# Side-chain swaps in a nanobody against a *Schaalia cardiffensis* protein

The target is a polymerase nucleotidyl transferase domain-containing protein from *Schaalia cardiffensis*, possibly a single domain of it: MSTSTHLTPPVVMGEIMSRADEVRAIVRAHHGTGKIAVFGSQVTGKATKESDIDLLVEFGEGTSLLDVVAAEAELSELFGRPVDIMSFRASGYAADHARRQAVLLV

The starting binder is a 122-residue nanobody: QVQLVESGGGLVQAGGSLRLSCAASGSIFDFKNVGWYRQAPGKQRELVAVIMNDGITAYADSVEGRSTISSDNAKNTVYLQLSSLKPEDTAVYYCNAKRRRKSSRGPLNNYWGQGTQVTVSS

Predicted structure:
Amino acid sequence: MSTSTHLTPPVVMGEIMSRADEVRAIVRAHHGTGKIAVFGSQVTGKATKESDIDLLVEFGEGTSLLDVVAAEAELSELFGRPVDIMSFRASGYAADHARRQAVLLV
Amino acid sequence: QVQLVESGGGLVQAGGSLRLSCAASGSIFDFKNVGWYRQAPGKQRELVAVIMNDGITAYADSVEGRSTISSDNAKNTVYLQLSSLKPEDTAVYYCNAKRRRKSSRGPLNNYWGQGTQVTVSS
């Protein structure tokens, strides 16, 4: 018995950018400012069909932990794969590296 | 594959209480967070409570002061205690869990249960 379909097209940077309005709408519903960037394997060209989507998101006044958690879940549903959000305001080496690497979502 | 099963819903009078349970087939210690969402007819699904793996909790304004989210790691179960229930709390309640990211080649890490109906009568 064959279970042969293992090639799912990867989510590519172009697809992420083409859905920018949907991504911004989700983020704005959760106190996001609209400033969003992609970082990680999607930017370095090392993404596989198994890779997460890594996003930097700027959140404004009134943001709570619920906003971040809900936005991650809704974006994961949108793309059909894991999405991890890092705040643009996060501190530390990993955050600084992410900001330098990132490509803004128009 | 992780499965999440909600239980504890039902019909309850306004002012009453319910405890919802979300049982996981794997260790909840592996999750980054577990949240309770609800969706009323004709409305968007909303996150009402979350517990992080370090124990930090947060609540939506609509349930703050009337709810407590907690975990029992030995039973791989997360609870949502709802009290002072109002008709506006009528909804299907869903458990959601996000696993910790272990590598850039991670498997699917966002899981949903099937939901449990809560109906609050006046």
């Amino acid at each position: 018995m064959s279970t042969s379909t293992h090639l799912t097209p990867p989510v590519v940077m172009g697809e992420i950018m083409s859905r920018a309005d949907e991504v911004r709408a989700i983020v704005r519903a959760h106190h996001g400012t609209g400033k969003i960037a992609v970082f990680g394997s999607q930017v370095t060209g090392k993404a596989t069909k198994e890779s997460d989507i890594d996003l930097l998101v700027e959140f404004g006044e009134g943001t709570s932990l619920l906003d971040v958690v809900a936005a991650e879940a809704e974006l994961s549903e949108l793309f059909g794969r894991p999405v991890d959000i890092m705040s643009f305001r996060a501190s530390g080496y990993a955050a600084d590296h992410a900001r330098r690497q990132a490509v803004l979502l128009v | 594959q992780v499965q999440l099963v909600e239980s504890g819903g039902g019909l309850v009078q306004a002012g009453g209480s319910l405890r919802l349970s979300c049982a996981a087939s794997g260790s909840i210690f592996d999750f980054k967070n577990v949240g309770w969402y609800r969706q009323a007819p004709g409305k968007q699904r909303e996150l009402v409570a979350v517990i992080m793996n370090d124990g930090i909790t947060a609540y939506a304004d609509s349930v703050e002061g009337r709810s407590t989210i907690s975990s029992d790691n030995a039973k791989n179960t997360v609870y949502l205690q709802l009290s002072s229930l109002k008709p506006e709390d009528t909804a299907v309640y869903y458990c959601n869990a996000k696993r910790r990211r272990k590598s850039s080649r991670g498997p699917l890490n966002n899981y949903w249960g099937q939901g449990t109906q809560v109906t609050v009568s006046s």

The site includes a hydrophobic helical patch of target Leu65, Leu66, Val69 and Ala70, covered by the binder's framework Leu47 and CDR2 residues Val50, Met52 and Ala58. The site is also acidic: target Glu50, Asp52, Asp54, Glu72, Glu77 and Asp84 form salt bridges with binder lysines and arginines. Numbering is sequential along each chain and follows no antibody scheme.

All structures and outcomes here are computed predictions, not measurements.

## Asn110Thr

How does the Asn110Thr variant bind compared with the starting design? It is predicted to bind more tightly and becomes the running best. In CDR3, asparagine grazes target Ala73 and Ser76, while threonine grazes only Ser76. These contacts do not explain the gain.

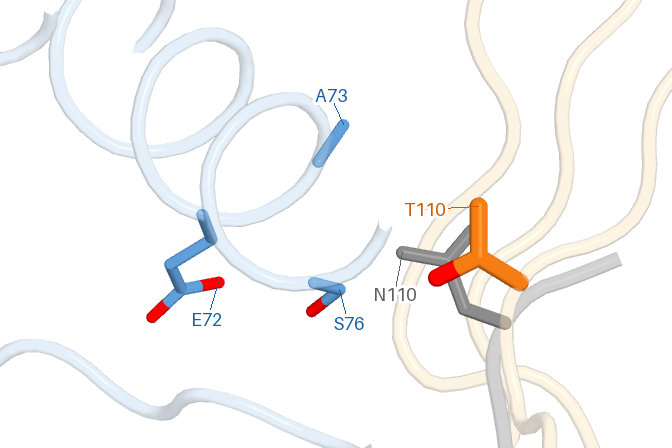
Asn110Thr near target Glu72, Ala73 and Ser76, with the old side chain gray, the new one orange and target residues blue. In every panel, a dashed line is a polar contact in that particular model; a bond that most other predictions lack is treated as absent in the text.

## Lys32Arg, Ile56Leu and Arg101Asp

Do Lys32Arg, Ile56Leu and Arg101Asp improve, impair or maintain binding? They are predicted to impair it severely and are dropped.

In the running best, CDR1 Lys32 pairs with target Glu72 and Asp84, CDR2 Ile56 brushes target Leu65, and CDR3 Arg101 pairs with target Asp52, Asp54 and Asp84. The variant cannot be placed reliably. Putting an acid among those aspartates plausibly causes repulsion, though no swap is tested alone.

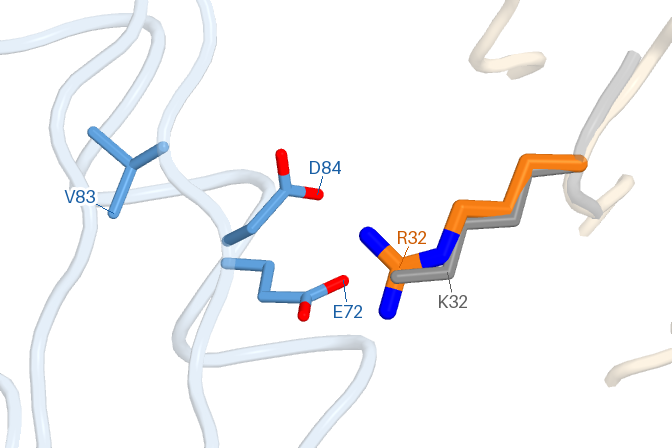
Lys32Arg overlaid on the earlier pose, with target Glu72, Val83 and Asp84.

## Asn33Asp

Is binding diminished in the Asn33Asp variant? Yes, predicted binding falls sharply, so asparagine stays.

This CDR1 asparagine lightly touches target Val69 and Glu72, and aspartate brings a negative charge close to that glutamate. The binder shifts, probably through repulsion. Its Lys98 loses a hydrogen bond to the target's Val83 backbone and a salt bridge to Asp84, and its Val50 leaves target Leu66. New links from binder Arg100 to target Asp84 and binder Leu108 to target Asp52 apparently cannot compensate.

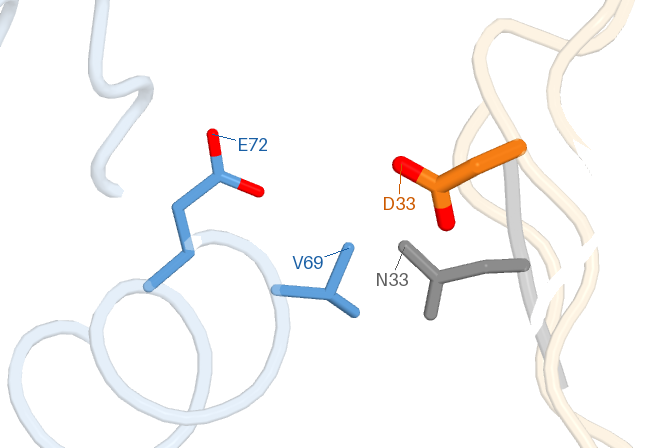
Asn33Asp beside target Val69 and Glu72.

## Tyr59Glu

Is complex formation favored or disfavored by Tyr59Glu? Neither; the prediction hardly moves, and the swap is not kept. Both side chains merely skim target Leu66, suggesting that this CDR2 position contributes little.

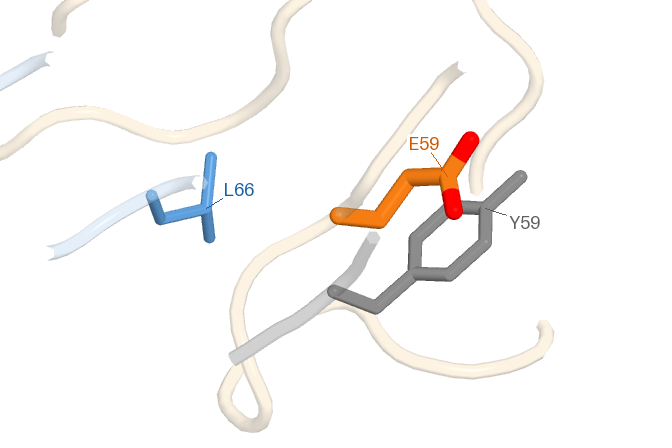
Tyr59Glu beside target Leu66.

## Ala58Leu

How would Ala58Leu change the interaction? It is predicted to weaken it greatly and is discarded. The CDR2 alanine nestles against target Leu65 and Leu66, whereas leucine yields no dependable complex. Extra hydrocarbon bulk seems to fit poorly here, despite the hydrophobic neighbors.

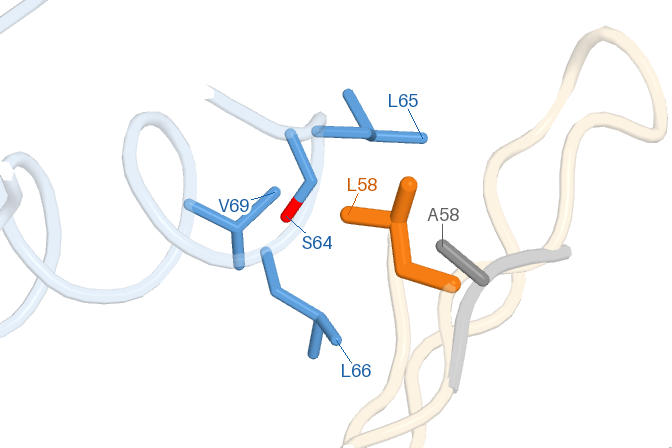
Ala58Leu overlaid on the earlier pose, with target Ser64, Leu65, Leu66 and Val69.

## Val50Trp

How does the Val50Trp variant bind compared with the running best? Its modelled binding is far weaker, so valine stays. Binder Val50 rests against target Leu65, Leu66 and Val69 at once. With tryptophan no convincing arrangement emerges, probably because its double ring overfills that space.

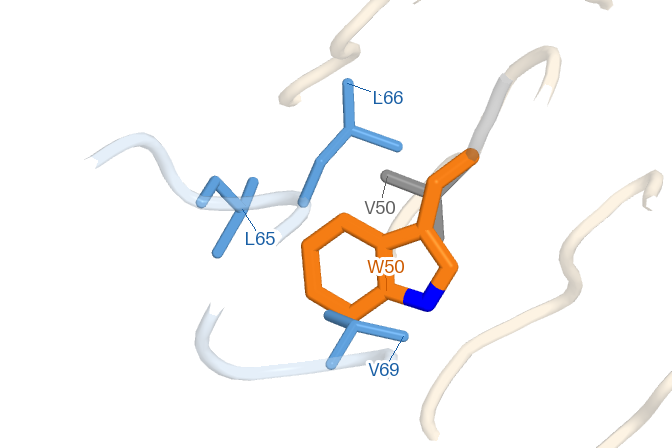
Val50Trp overlaid on the earlier pose, with target Leu65, Leu66 and Val69.

## Val50Phe, Pro107Trp and Asn109Ile

Would you expect Val50Phe, Pro107Trp and Asn109Ile to improve, impair or maintain binding? The prediction is heavy impairment, and none is kept.

Beforehand, binder Val50 sits on the hydrophobic patch, while in CDR3, Pro107 grazes target Gly80 and Arg81 and Asn109 lies against target Pro82. The variant's placement is uncertain. Crowding at position 50 would echo Val50Trp, but the other swaps may contribute.

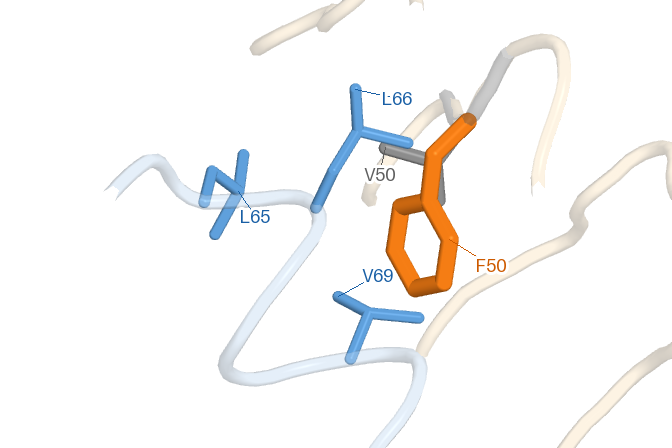
Val50Phe overlaid on the earlier pose, with target Leu65, Leu66 and Val69.

## Asn33Ile, Met52Phe and Asn109Lys

Is binding diminished by Asn33Ile, Met52Phe and Asn109Lys? Yes, computed binding drops steeply, and the running best stands.

Binder Asn33 normally skims target Val69 and Glu72, Met52 meets target Leu65, and Asn109 meets target Pro82. Isoleucine offers the glutamate no polar partner, and phenylalanine is stiffer than methionine, but without a trustworthy structure the cause remains open.

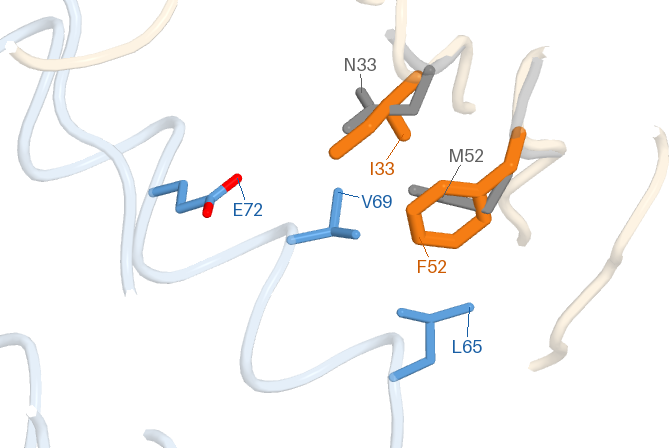
Met52Phe and Asn33Ile overlaid on the earlier pose, with target Leu65, Val69 and Glu72.

## Ile56Thr, Ala58Val and Thr110Ile

Do Ile56Thr, Ala58Val and Thr110Ile favor or disfavor complex formation? They are predicted to disfavor it strongly and are set aside.

Binder Ile56 and Thr110 only brush target Leu65 and Ser76, respectively, while binder Ala58 fits against both target leucines. No reliable complex results. Valine may share leucine's difficulty at position 58, although this variant cannot isolate that.

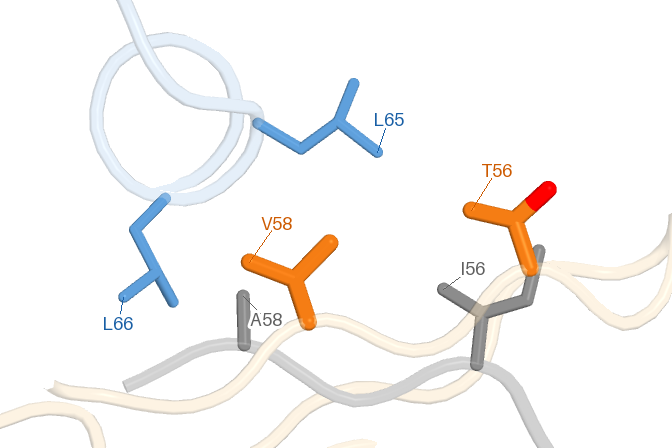
Ala58Val and Ile56Thr beside target Leu65 and Leu66.

## Asn33His, Ala58Asp and Asn109Asp

How would Asn33His, Ala58Asp and Asn109Asp change the interaction? They are expected to strengthen it, and all three join the running best.

Where asparagine makes only glancing contact, binder His33 presses on target Val69 and hydrogen-bonds to Glu72. Binder Asp58 retains alanine's packing and adds a hydrogen bond to the backbone of target Leu65, which no hydrocarbon side chain can make. Binder Asp109 stays against target Pro82 but sits near the like-charged Asp84. The new bonds plausibly outweigh any repulsion, though no single swap can be credited.

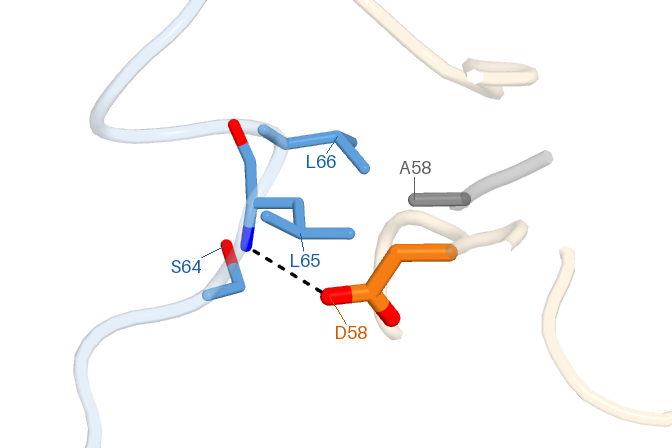
Ala58Asp beside target Ser64, Leu65 and Leu66.

## Met52Leu, Ile56Thr and Thr110Gln

How does a variant with Met52Leu, Ile56Thr and Thr110Gln compare with the running best? It is predicted to bind more tightly, and all three carry forward.

By now, binder Met52 only grazes target Leu65 and Val69, while binder Ile56 leans on Leu65. The swaps reverse those roles, with Leu52 packing against that leucine and Thr56 scarcely reaching it. Binder Gln110 settles on target Ala73, where threonine has no lasting contact. Better packing may explain the joint gain.

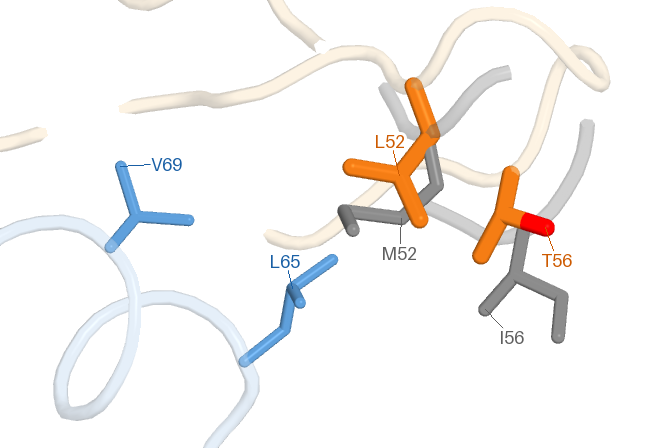
Met52Leu and Ile56Thr beside target Leu65 and Val69.

## Val50Ala, Leu52Pro and Arg105Tyr

Do Val50Ala, Leu52Pro and Arg105Tyr improve, impair or maintain binding? They greatly impair predicted binding and are rejected.

Binder Val50 and Leu52 both cover the hydrophobic patch, whereas CDR3 Arg105 has no consistent partner at this stage. The variant finds no clear docking position. Alanine removes packing surface and proline may distort CDR2, so either could be responsible.

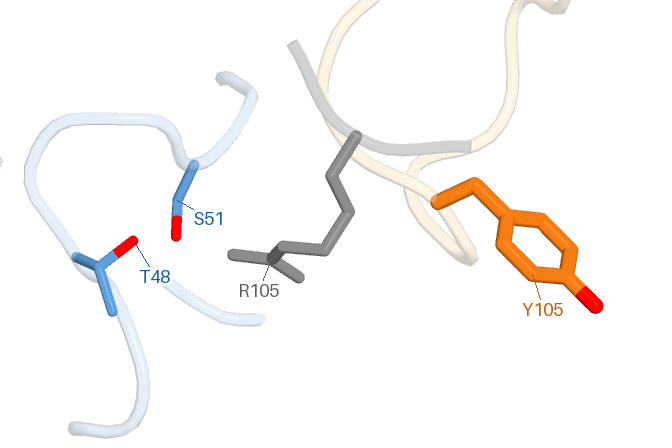
Arg105Tyr overlaid on the earlier pose, with target Thr48 and Ser51.

## Val50Thr, Asp58Gly and Tyr59Trp

Is binding diminished with Val50Thr, Asp58Gly and Tyr59Trp? Yes, it is predicted to be much weaker, and none is retained.

Of valine's three target partners, the more polar Thr50 keeps only Leu65. Binder Gly58 loses aspartate's hydrogen bond and hardly reaches the target leucines, while Trp59, like tyrosine, just skims target Leu66. The clash of charges between binder Asp109 and target Asp84 disappears, but the thinner CDR2 contacts probably matter more.

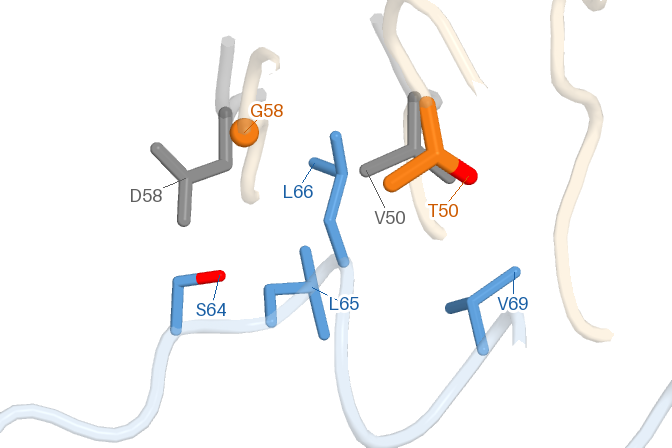
Val50Thr and Asp58Gly beside target Ser64, Leu65, Leu66 and Val69.

## Tyr59Leu

Is complex formation favored or disfavored by Tyr59Leu? Neither; modelled binding is about the same, and tyrosine stays. Leucine makes the same faint contact with target Leu66, again suggesting a peripheral position.

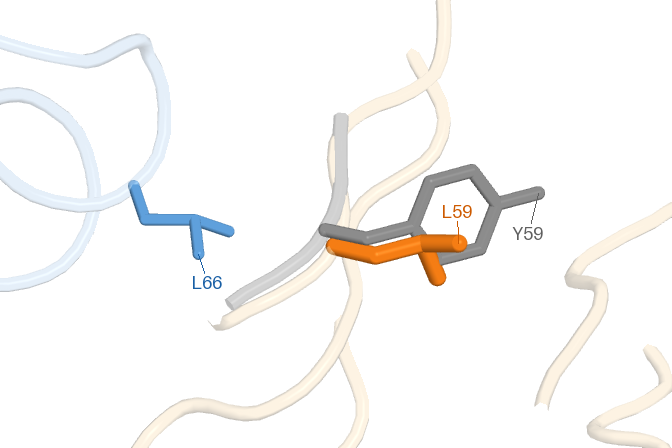
Tyr59Leu beside target Leu66.

## Val50Ala, Thr56Asn and Gly106Leu

How would Val50Ala, Thr56Asn and Gly106Leu change the interaction? They are predicted to weaken it and are not adopted.

Binder Ala50 loses target Leu65 and only grazes Leu66 and Val69, and the binder shifts. Its Asn56 brushes target Leu65 as threonine does, while CDR3 Leu106 loses glycine's slight touch on target Glu50. Lost packing at position 50 is a likely but unisolated cause.

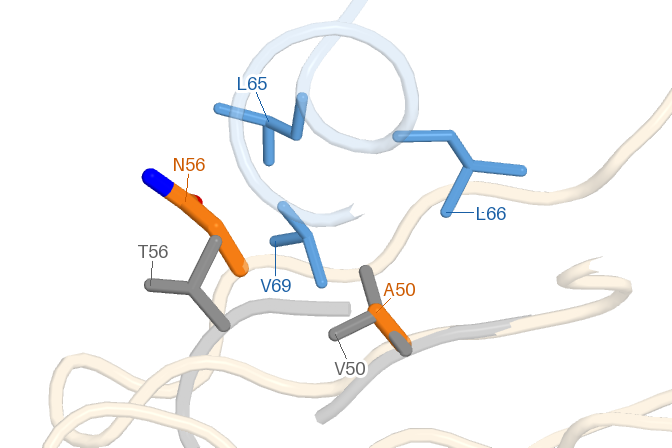
Val50Ala and Thr56Asn beside target Leu65, Leu66 and Val69.

## Arg105Pro

How does the Arg105Pro variant bind compared with the running best? It is predicted to bind about equally, so arginine stays. Binder Arg105 no longer holds its starting salt bridge to target Glu50, and proline merely brushes that residue, so there seems little to lose.

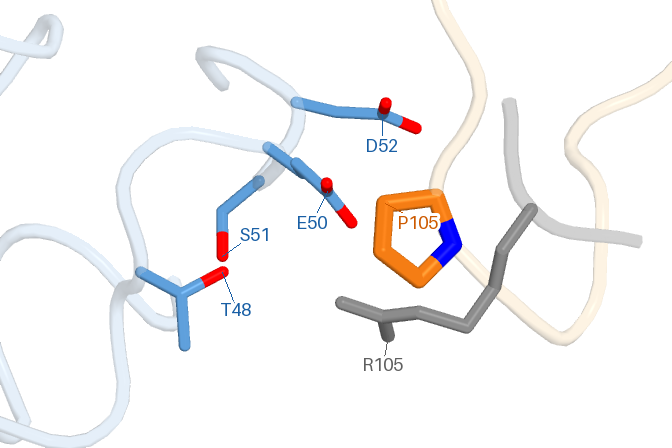
Arg105Pro near target Thr48, Glu50, Ser51 and Asp52.

## What this target wants from a binder

The overall best design carries Asn33His, Met52Leu, Ile56Thr, Ala58Asp, Asn109Asp and Asn110Gln (by way of threonine), and is predicted to bind far better than the start.

Its sequence is: QVQLVESGGGLVQAGGSLRLSCAASGSIFDFKHVGWYRQAPGKQRELVAVILNDGTTDYADSVEGRSTISSDNAKNTVYLQLSSLKPEDTAVYYCNAKRRRKSSRGPLDQYWGQGTQVTVSS

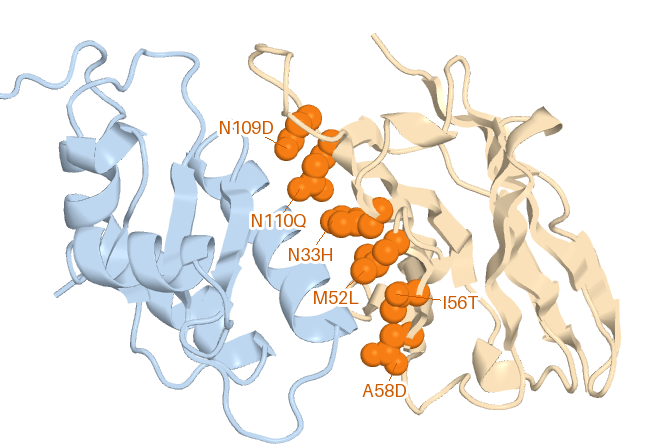
The whole final complex, with the target pale blue, the binder pale orange and side chains that differ from the start as orange spheres.

The predictions favor medium-sized aliphatic side chains over the target's Leu65, Leu66 and Val69, supplied by binder Leu47, Val50 and Leu52. Valine at 50 looks especially important, since every variant with something larger, smaller or more polar there fares worse. Beside these, the favored design uses residues that both pack and hydrogen-bond: His33 to target Glu72, and Asp58 to the target's Leu65 backbone. Binder Asp109 and Gln110 add packing on target Pro82 and Ala73.

Positive charges meet the target's acids, with binder Lys32 facing Glu72 and Asp84, Arg45 facing Glu77, Lys98 facing Asp84, and Arg101 facing Asp52. Binder positions 59 and 105 tolerate the single swaps tried. The clearest things to avoid are aspartate at 33, tryptophan at 50 and leucine at 58. Combined swaps also cast doubt on an acid at 101, proline or phenylalanine at 52, and valine or glycine at 58.